Nanobody design against a response regulator receiver domain protein

The target is a response regulator receiver domain protein from Planctomycetes bacterium Pan216.

Target sequence: MSHWILVVDHQPRSRHLLREELERDFHVVAPESGRAARRLLEDMIFDLAIIDMRLPDVNVPEWLDDIGDHTAFFALADEGELVSASHILLDALHYGAERVFEKNVPAHYILDSVRAYFESDCFADRQACRKVPMRFVQKHAACV

Starting nanobody, numbered sequentially along the chain: EVQLVESGGGLVQAGGSLRLSCVASGINLSFFIMAWYRQPPGNERDWVATIFRGLTLYADSVKGRFTVSRDNAKNTLYLQMNSLEPEDTATYYCWDNAFQIWGQGTLVTVSS

All structures here are computed, so read every effect on binding as a prediction and not a measurement.

Design 1. Together, N28V and F31A in CDR1 are predicted to be damaging. In the starting nanobody, the backbone of Asn28 hydrogen-bonds to the target's Tyr109, and Phe31 lies against target Val105, Pro106 and Tyr109. The variant cannot be placed reliably on the target. Alanine probably leaves that hydrophobic patch uncovered, though either mutation could be responsible.

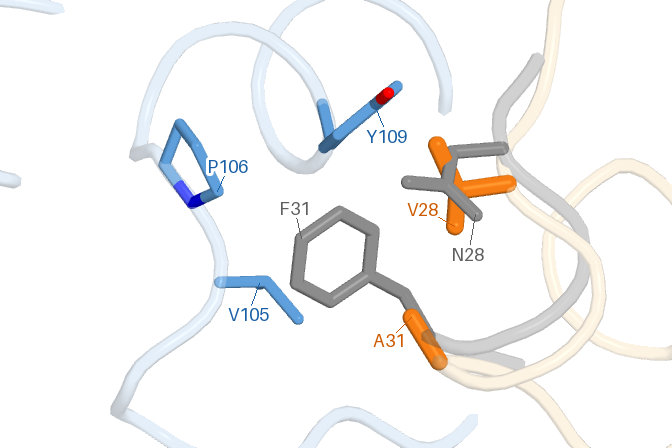
F31A and N28V beside target Val105, Pro106 and Tyr109, with old side chains in gray, new ones in orange and target residues in blue. Dashes in these pictures mark polar contacts in a single prediction; the discussion ignores those that don't recur across predictions.

Design 2. With L55F in CDR2 and N97W in CDR3, predicted binding is far weaker. Leu55 normally rests on a target helix at Ser86, His87 and Leu90. Asn97 packs against target Arg99 and hydrogen-bonds to the backbone of Val100, in a strand. No dependable pose emerges. Both replacements add bulk, so crowding at either site is plausible.

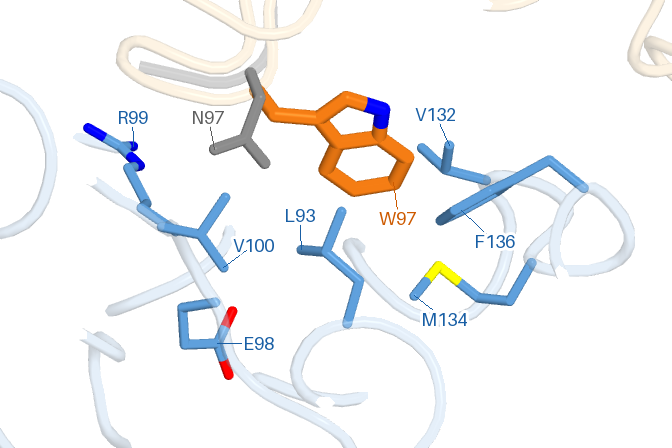
N97W with target residues including Leu93, Glu98, Arg99 and Val100.

Design 3. Pairing L55V in CDR2 with F99L in CDR3 gives weaker predicted binding. Phe99 ordinarily covers the target's helical residues Tyr109, Asp112 and Ser113, while Leu55 meets the helix carrying Leu90. Both replacements are hydrophobic but smaller, and may fall short of these surfaces. The pose is uncertain, and the two effects cannot be separated.

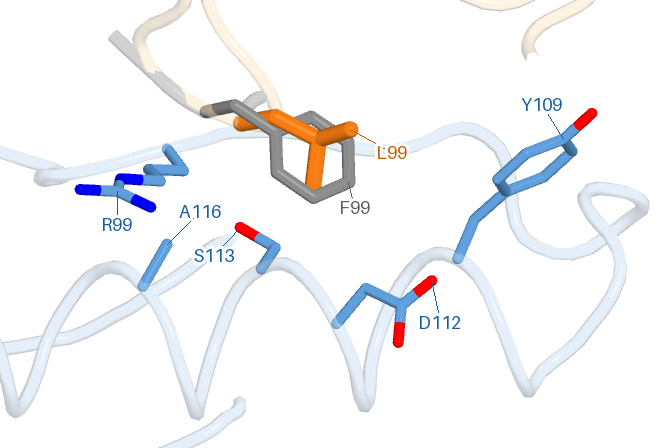
F99L near target Arg99, Tyr109, Asp112 and Ser113.

Design 4. F52I, in CDR2, is predicted to be damaging. Phe52 spans target Ser86, Leu89 and Glu102. Isoleucine keeps Ser86, adds a backbone hydrogen bond to it and touches Leu90, but gives up Leu89 and Glu102. The binder's Ile33 and Leu55 also lose Leu90. New framework contacts with target Val132 and Pro133 do not compensate, suggesting that the ring's reach from helix to strand matters.

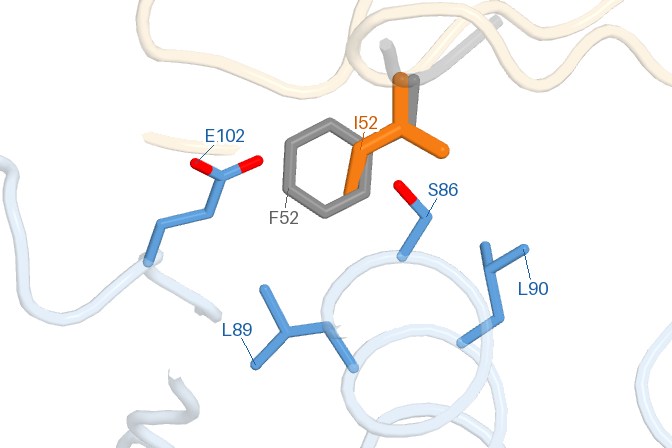
F52I among target Ser86, Leu89, Leu90 and Glu102.

Design 5. Predicted binding is weaker with F52L. This time the model offers no trustworthy arrangement to compare with the ring's packing on target Ser86, Leu89 and Glu102. Since both leucine and isoleucine do worse, the site probably needs the broad, flat shape of phenylalanine as well as its hydrophobicity.

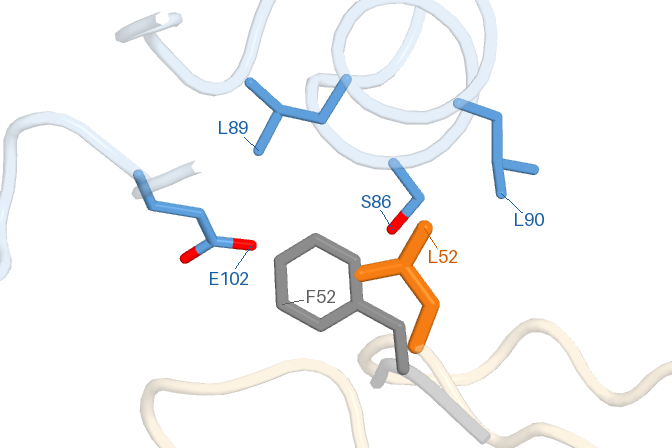
F52L alongside target Ser86, Leu89, Leu90 and Glu102.

Design 6. N97Y alone is predicted to be severely damaging. It replaces the small CDR3 amide that meets target Arg99 and the Val100 backbone with an aromatic ring, and the complex is no longer modeled with confidence. Tyrosine can form hydrogen bonds, but its hydroxyl may lie too far out to serve the same backbone group.

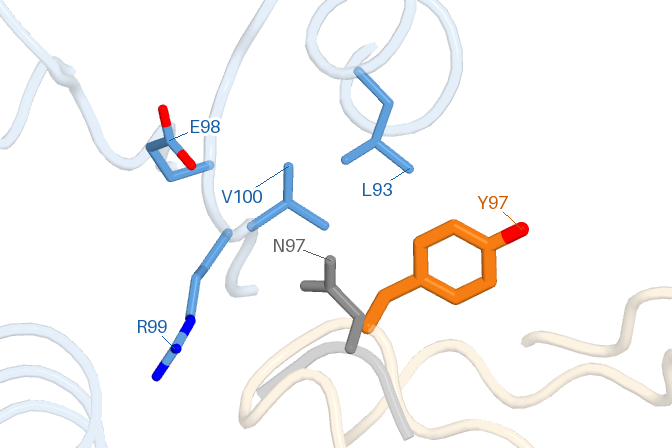
N97Y next to target Leu93, Glu98, Arg99 and Val100.

Design 7. The CDR1 mutation F32V leads to weaker predicted binding. Phe32 packs against two aromatic target residues, Phe101 in a strand and Tyr109 in a helix. Valine is probably too short to bridge them, although the variant has no reliable pose in which to check this.

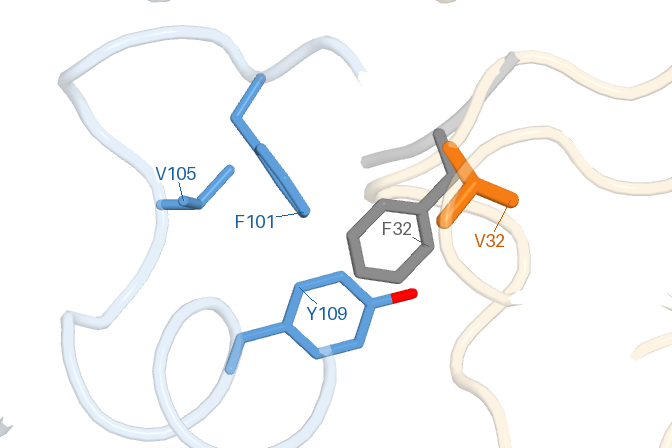
F32V with target Phe101, Val105 and Tyr109.

Design 8. Combining L55Y and N97R makes predicted binding much weaker. Tyrosine puts a larger ring where Leu55 meets the target helix, and arginine brings a long, positive side chain to a position that touches the target's own Arg99. Crowding or charge repulsion could be at work, but the placement is uncertain and neither mutation is isolated.

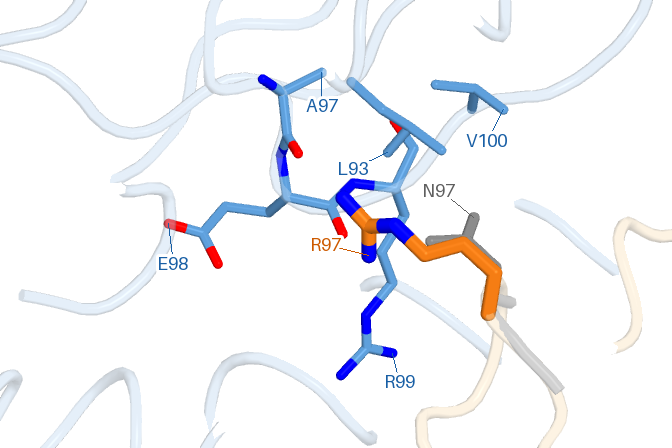
N97R, with the variant overlaid on the earlier design's pose, near target Leu93, Glu98, Arg99 and Val100.

Design 9. N97G is predicted to be highly damaging. Glycine removes the side chain that packs on target Arg99 and bonds to the Val100 backbone, and it may also loosen CDR3. The model finds no convincing pose. Avoiding bulk is apparently not enough here, and the amide itself seems to contribute.

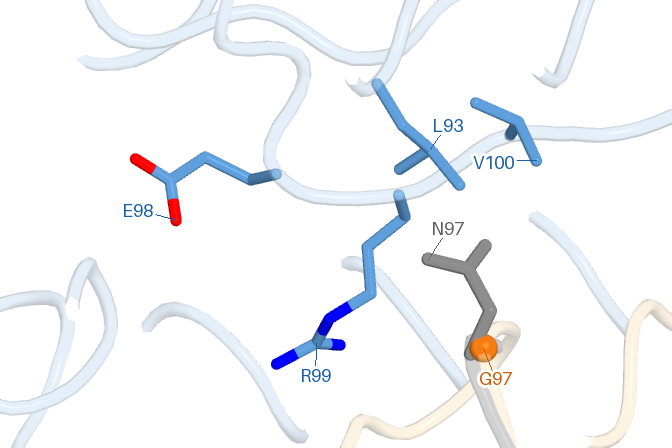
N97G beside target Leu93, Glu98, Arg99 and Val100.

Design 10. N97Q is predicted to be advantageous. Glutamine preserves asparagine's contacts with target Arg99 and the Val100 backbone, and adds packing on Leu93 and a hydrogen bond to the Glu98 backbone. The binder's Ile33 loses its packing on Val100. One extra methylene seems to let the same neutral amide reach more of the target's backbone. This becomes the best design so far, and later designs carry Gln97.

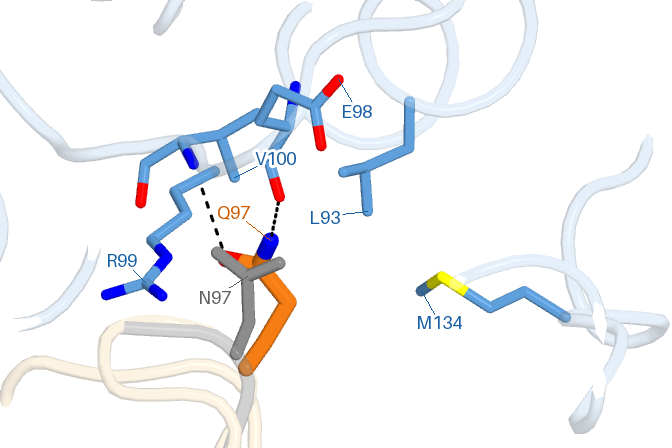
N97Q among target Leu93, Glu98, Arg99, Val100 and Met134.

Design 11. With F99H in CDR3, predicted binding is far weaker than for the best design so far. The phenyl ring that lies along target Tyr109, Asp112 and Ser113 gives way to a smaller, more polar ring, and no reliable pose results. Despite its polar residues, this stretch of helix may prefer a nonpolar face against it.

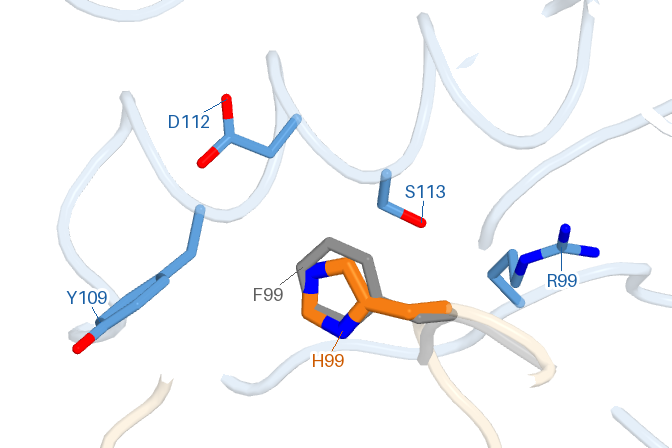
F99H near target Arg99, Tyr109, Asp112 and Ser113.

Design 12. The CDR1 pair N28P and F31Y yields stronger predicted binding. Pro28 packs on target Tyr109, replacing the backbone hydrogen bond made by Asn28. Tyr31 covers Val105, Pro106 and Tyr109 as phenylalanine did, while the binder's Phe99 loses touch with Tyr109. Proline may stiffen the loop while tyrosine preserves the aromatic packing, but the gain cannot be assigned to either alone. Both join Gln97 in the best design so far.

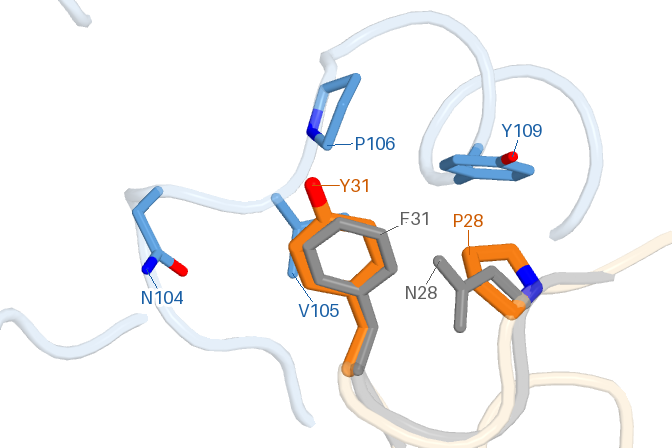
F31Y and N28P with target Asn104, Val105, Pro106 and Tyr109.

Design 13. F99Y is predicted to be damaging. Tyrosine retains phenylalanine's packing on target Asp112 and Ser113 and adds a hydrogen bond to the Tyr109 backbone, so the contacts do not explain the result. Perhaps burying the hydroxyl costs more than the bond returns. Phenylalanine, which has also fared better than histidine, stays.

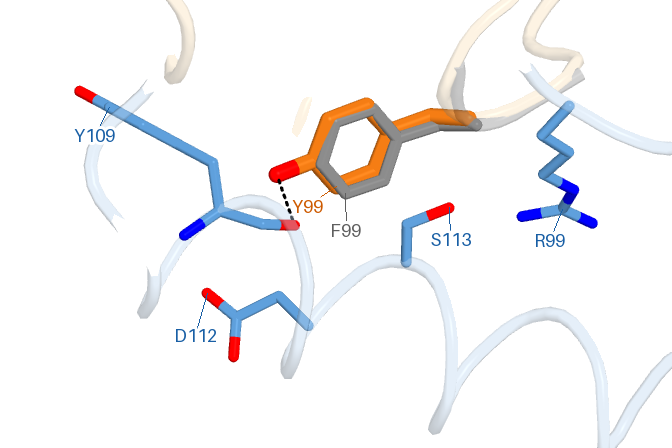
F99Y beside target Arg99, Tyr109, Asp112 and Ser113.

Design 14. Predicted binding becomes weaker with Y31R in CDR1. Arginine forms a salt bridge with target Glu102 and a hydrogen bond to Asn104, and still touches Val105, but it abandons the ring's packing on Pro106 and Tyr109. Elsewhere, binder Phe32 loses Val105, and binder Tyr37 loses Val132 and Pro133. The new polar contacts seem a poor exchange for the lost packing.

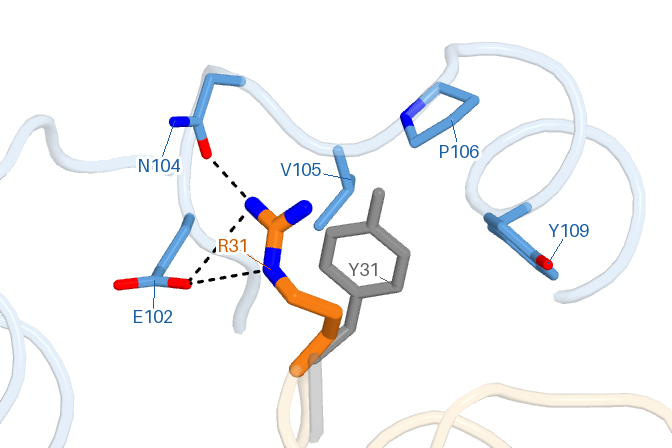
Y31R among target Glu102, Asn104, Val105, Pro106 and Tyr109.

Design 15. T50V, in CDR2, is predicted to be advantageous. Threonine and valine have similar shapes and both touch target Phe136, but replacing a hydroxyl with a methyl probably suits that ring better. Binder Trp95 now packs on Phe136 as binder Leu57 leaves it. In the framework, Trp47 gains packing on target Lys139, and Asp60 forms a salt bridge with the same lysine. Val50 is carried forward in the best design so far.

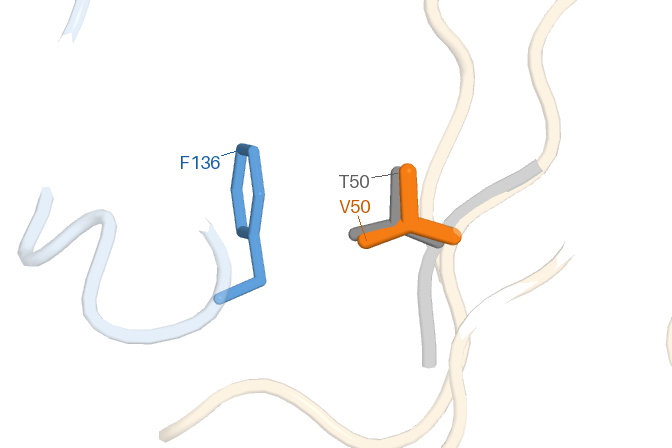
T50V next to target Phe136.

Design 16. Q97D in CDR3 makes predicted binding much weaker. Aspartate keeps a hydrogen bond to the target's Val100 backbone and bonds to Arg99 through its own backbone, but loses glutamine's packing on Leu93 and Arg99 and its bond to Glu98. Binder contacts with target Lys139 and the packing of Leu55 on Ser86 also go, despite some new packing elsewhere. A short, charged carboxylate is likely a poor substitute for an amide that can donate hydrogen bonds to backbone carbonyls.

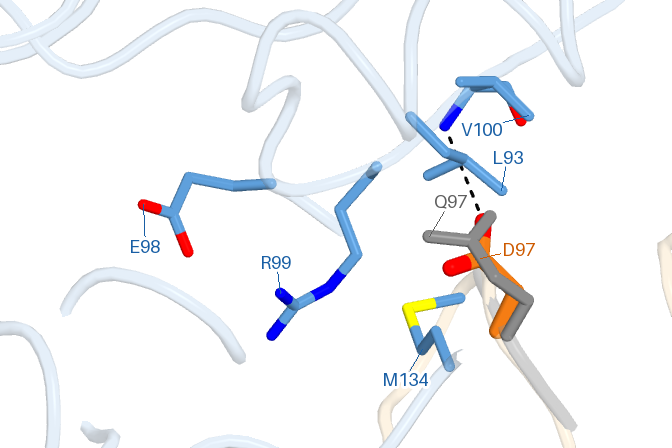
Q97D with target Leu93, Glu98, Arg99, Val100 and Met134.

Design 17. Y31V is predicted to be very damaging. Of the target residues under the tyrosine ring, valine reaches only Val105, leaving Pro106 and Tyr109. The neighboring binder residue Phe32 loses Val105 too. Taken with the arginine result, this suggests that position 31 needs an aromatic ring wide enough to cover the whole patch.

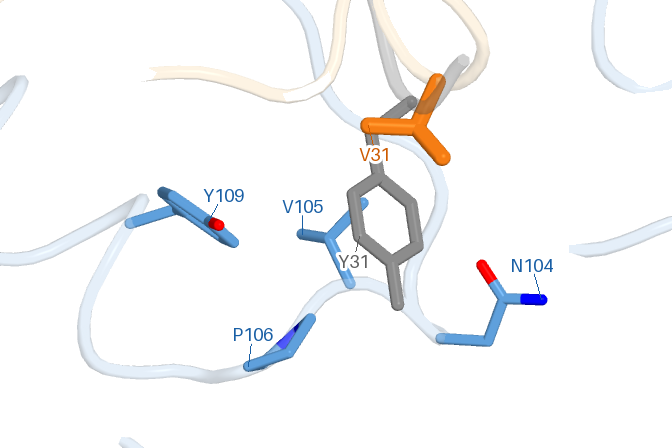
Y31V near target Asn104, Val105, Pro106 and Tyr109.

Design 18. With I33F in CDR1 and L55D in CDR2, predicted binding is far weaker. Ile33 only grazes target Leu90, Leu93 and Val100, whereas phenylalanine packs against Leu90 and Val100. Asp55 stays on Ser86 and hydrogen-bonds to it, but loses leucine's contact with Leu90. Binder Trp47 parts from target Arg135 and Lys139, and binder Trp95 from Phe136. The larger ring may shift the nanobody, or the charge may be unwelcome near Leu90, and this pair cannot tell us which.

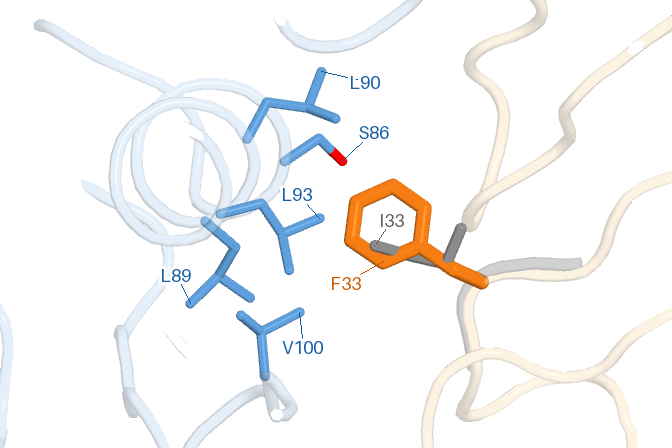
I33F among target Ser86, Leu89, Leu90, Leu93 and Val100.

The best design overall is design 15, which carries N28P, F31Y, T50V and N97Q. Its predicted binding is far stronger than that of the starting nanobody, and its interface is modeled with confidence.

Final sequence: EVQLVESGGGLVQAGGSLRLSCVASGIPLSYFIMAWYRQPPGNERDWVAVIFRGLTLYADSVKGRFTVSRDNAKNTLYLQMNSLEPEDTATYYCWDQAFQIWGQGTLVTVSS

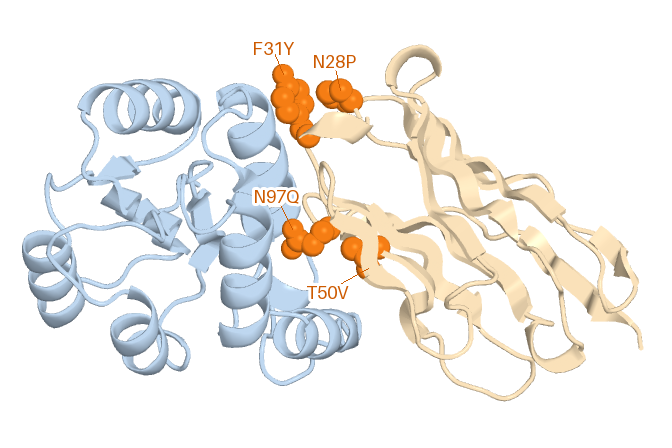
The whole final complex, with the target in pale blue, the binder in pale orange and the side chains that differ from the start as orange spheres.

For this target, the predictions favor aromatic rings over several patches. Binder Tyr31 and Phe32 cover the region around target Phe101, Val105, Pro106 and Tyr109, with Ile27 and Pro28 also resting on Tyr109. Binder Phe52 spans target Ser86, Leu89 and Glu102, and Arg53 adds a salt bridge to that glutamate. Against target Asp112 and Ser113, binder position 99 does best with phenylalanine.

At binder position 97 the predictions favor a neutral amide, preferably glutamine, which reaches the target backbone at Glu98 and Val100. Around target Phe136 they favor nonpolar packing from binder Val50, Trp47 and Trp95, flanked by salt bridges from binder Asp46 to target Arg135 and from binder Asp60 to target Lys139. Leucine remains the working choice at position 55, though it is only ever changed alongside another residue.

The predictions argue against aliphatic replacements for the rings at 31, 32 and 52, more polar rings at 99, and glycine, bulky rings or charge at 97. They also discourage trading broad packing for a new hydrogen bond or salt bridge.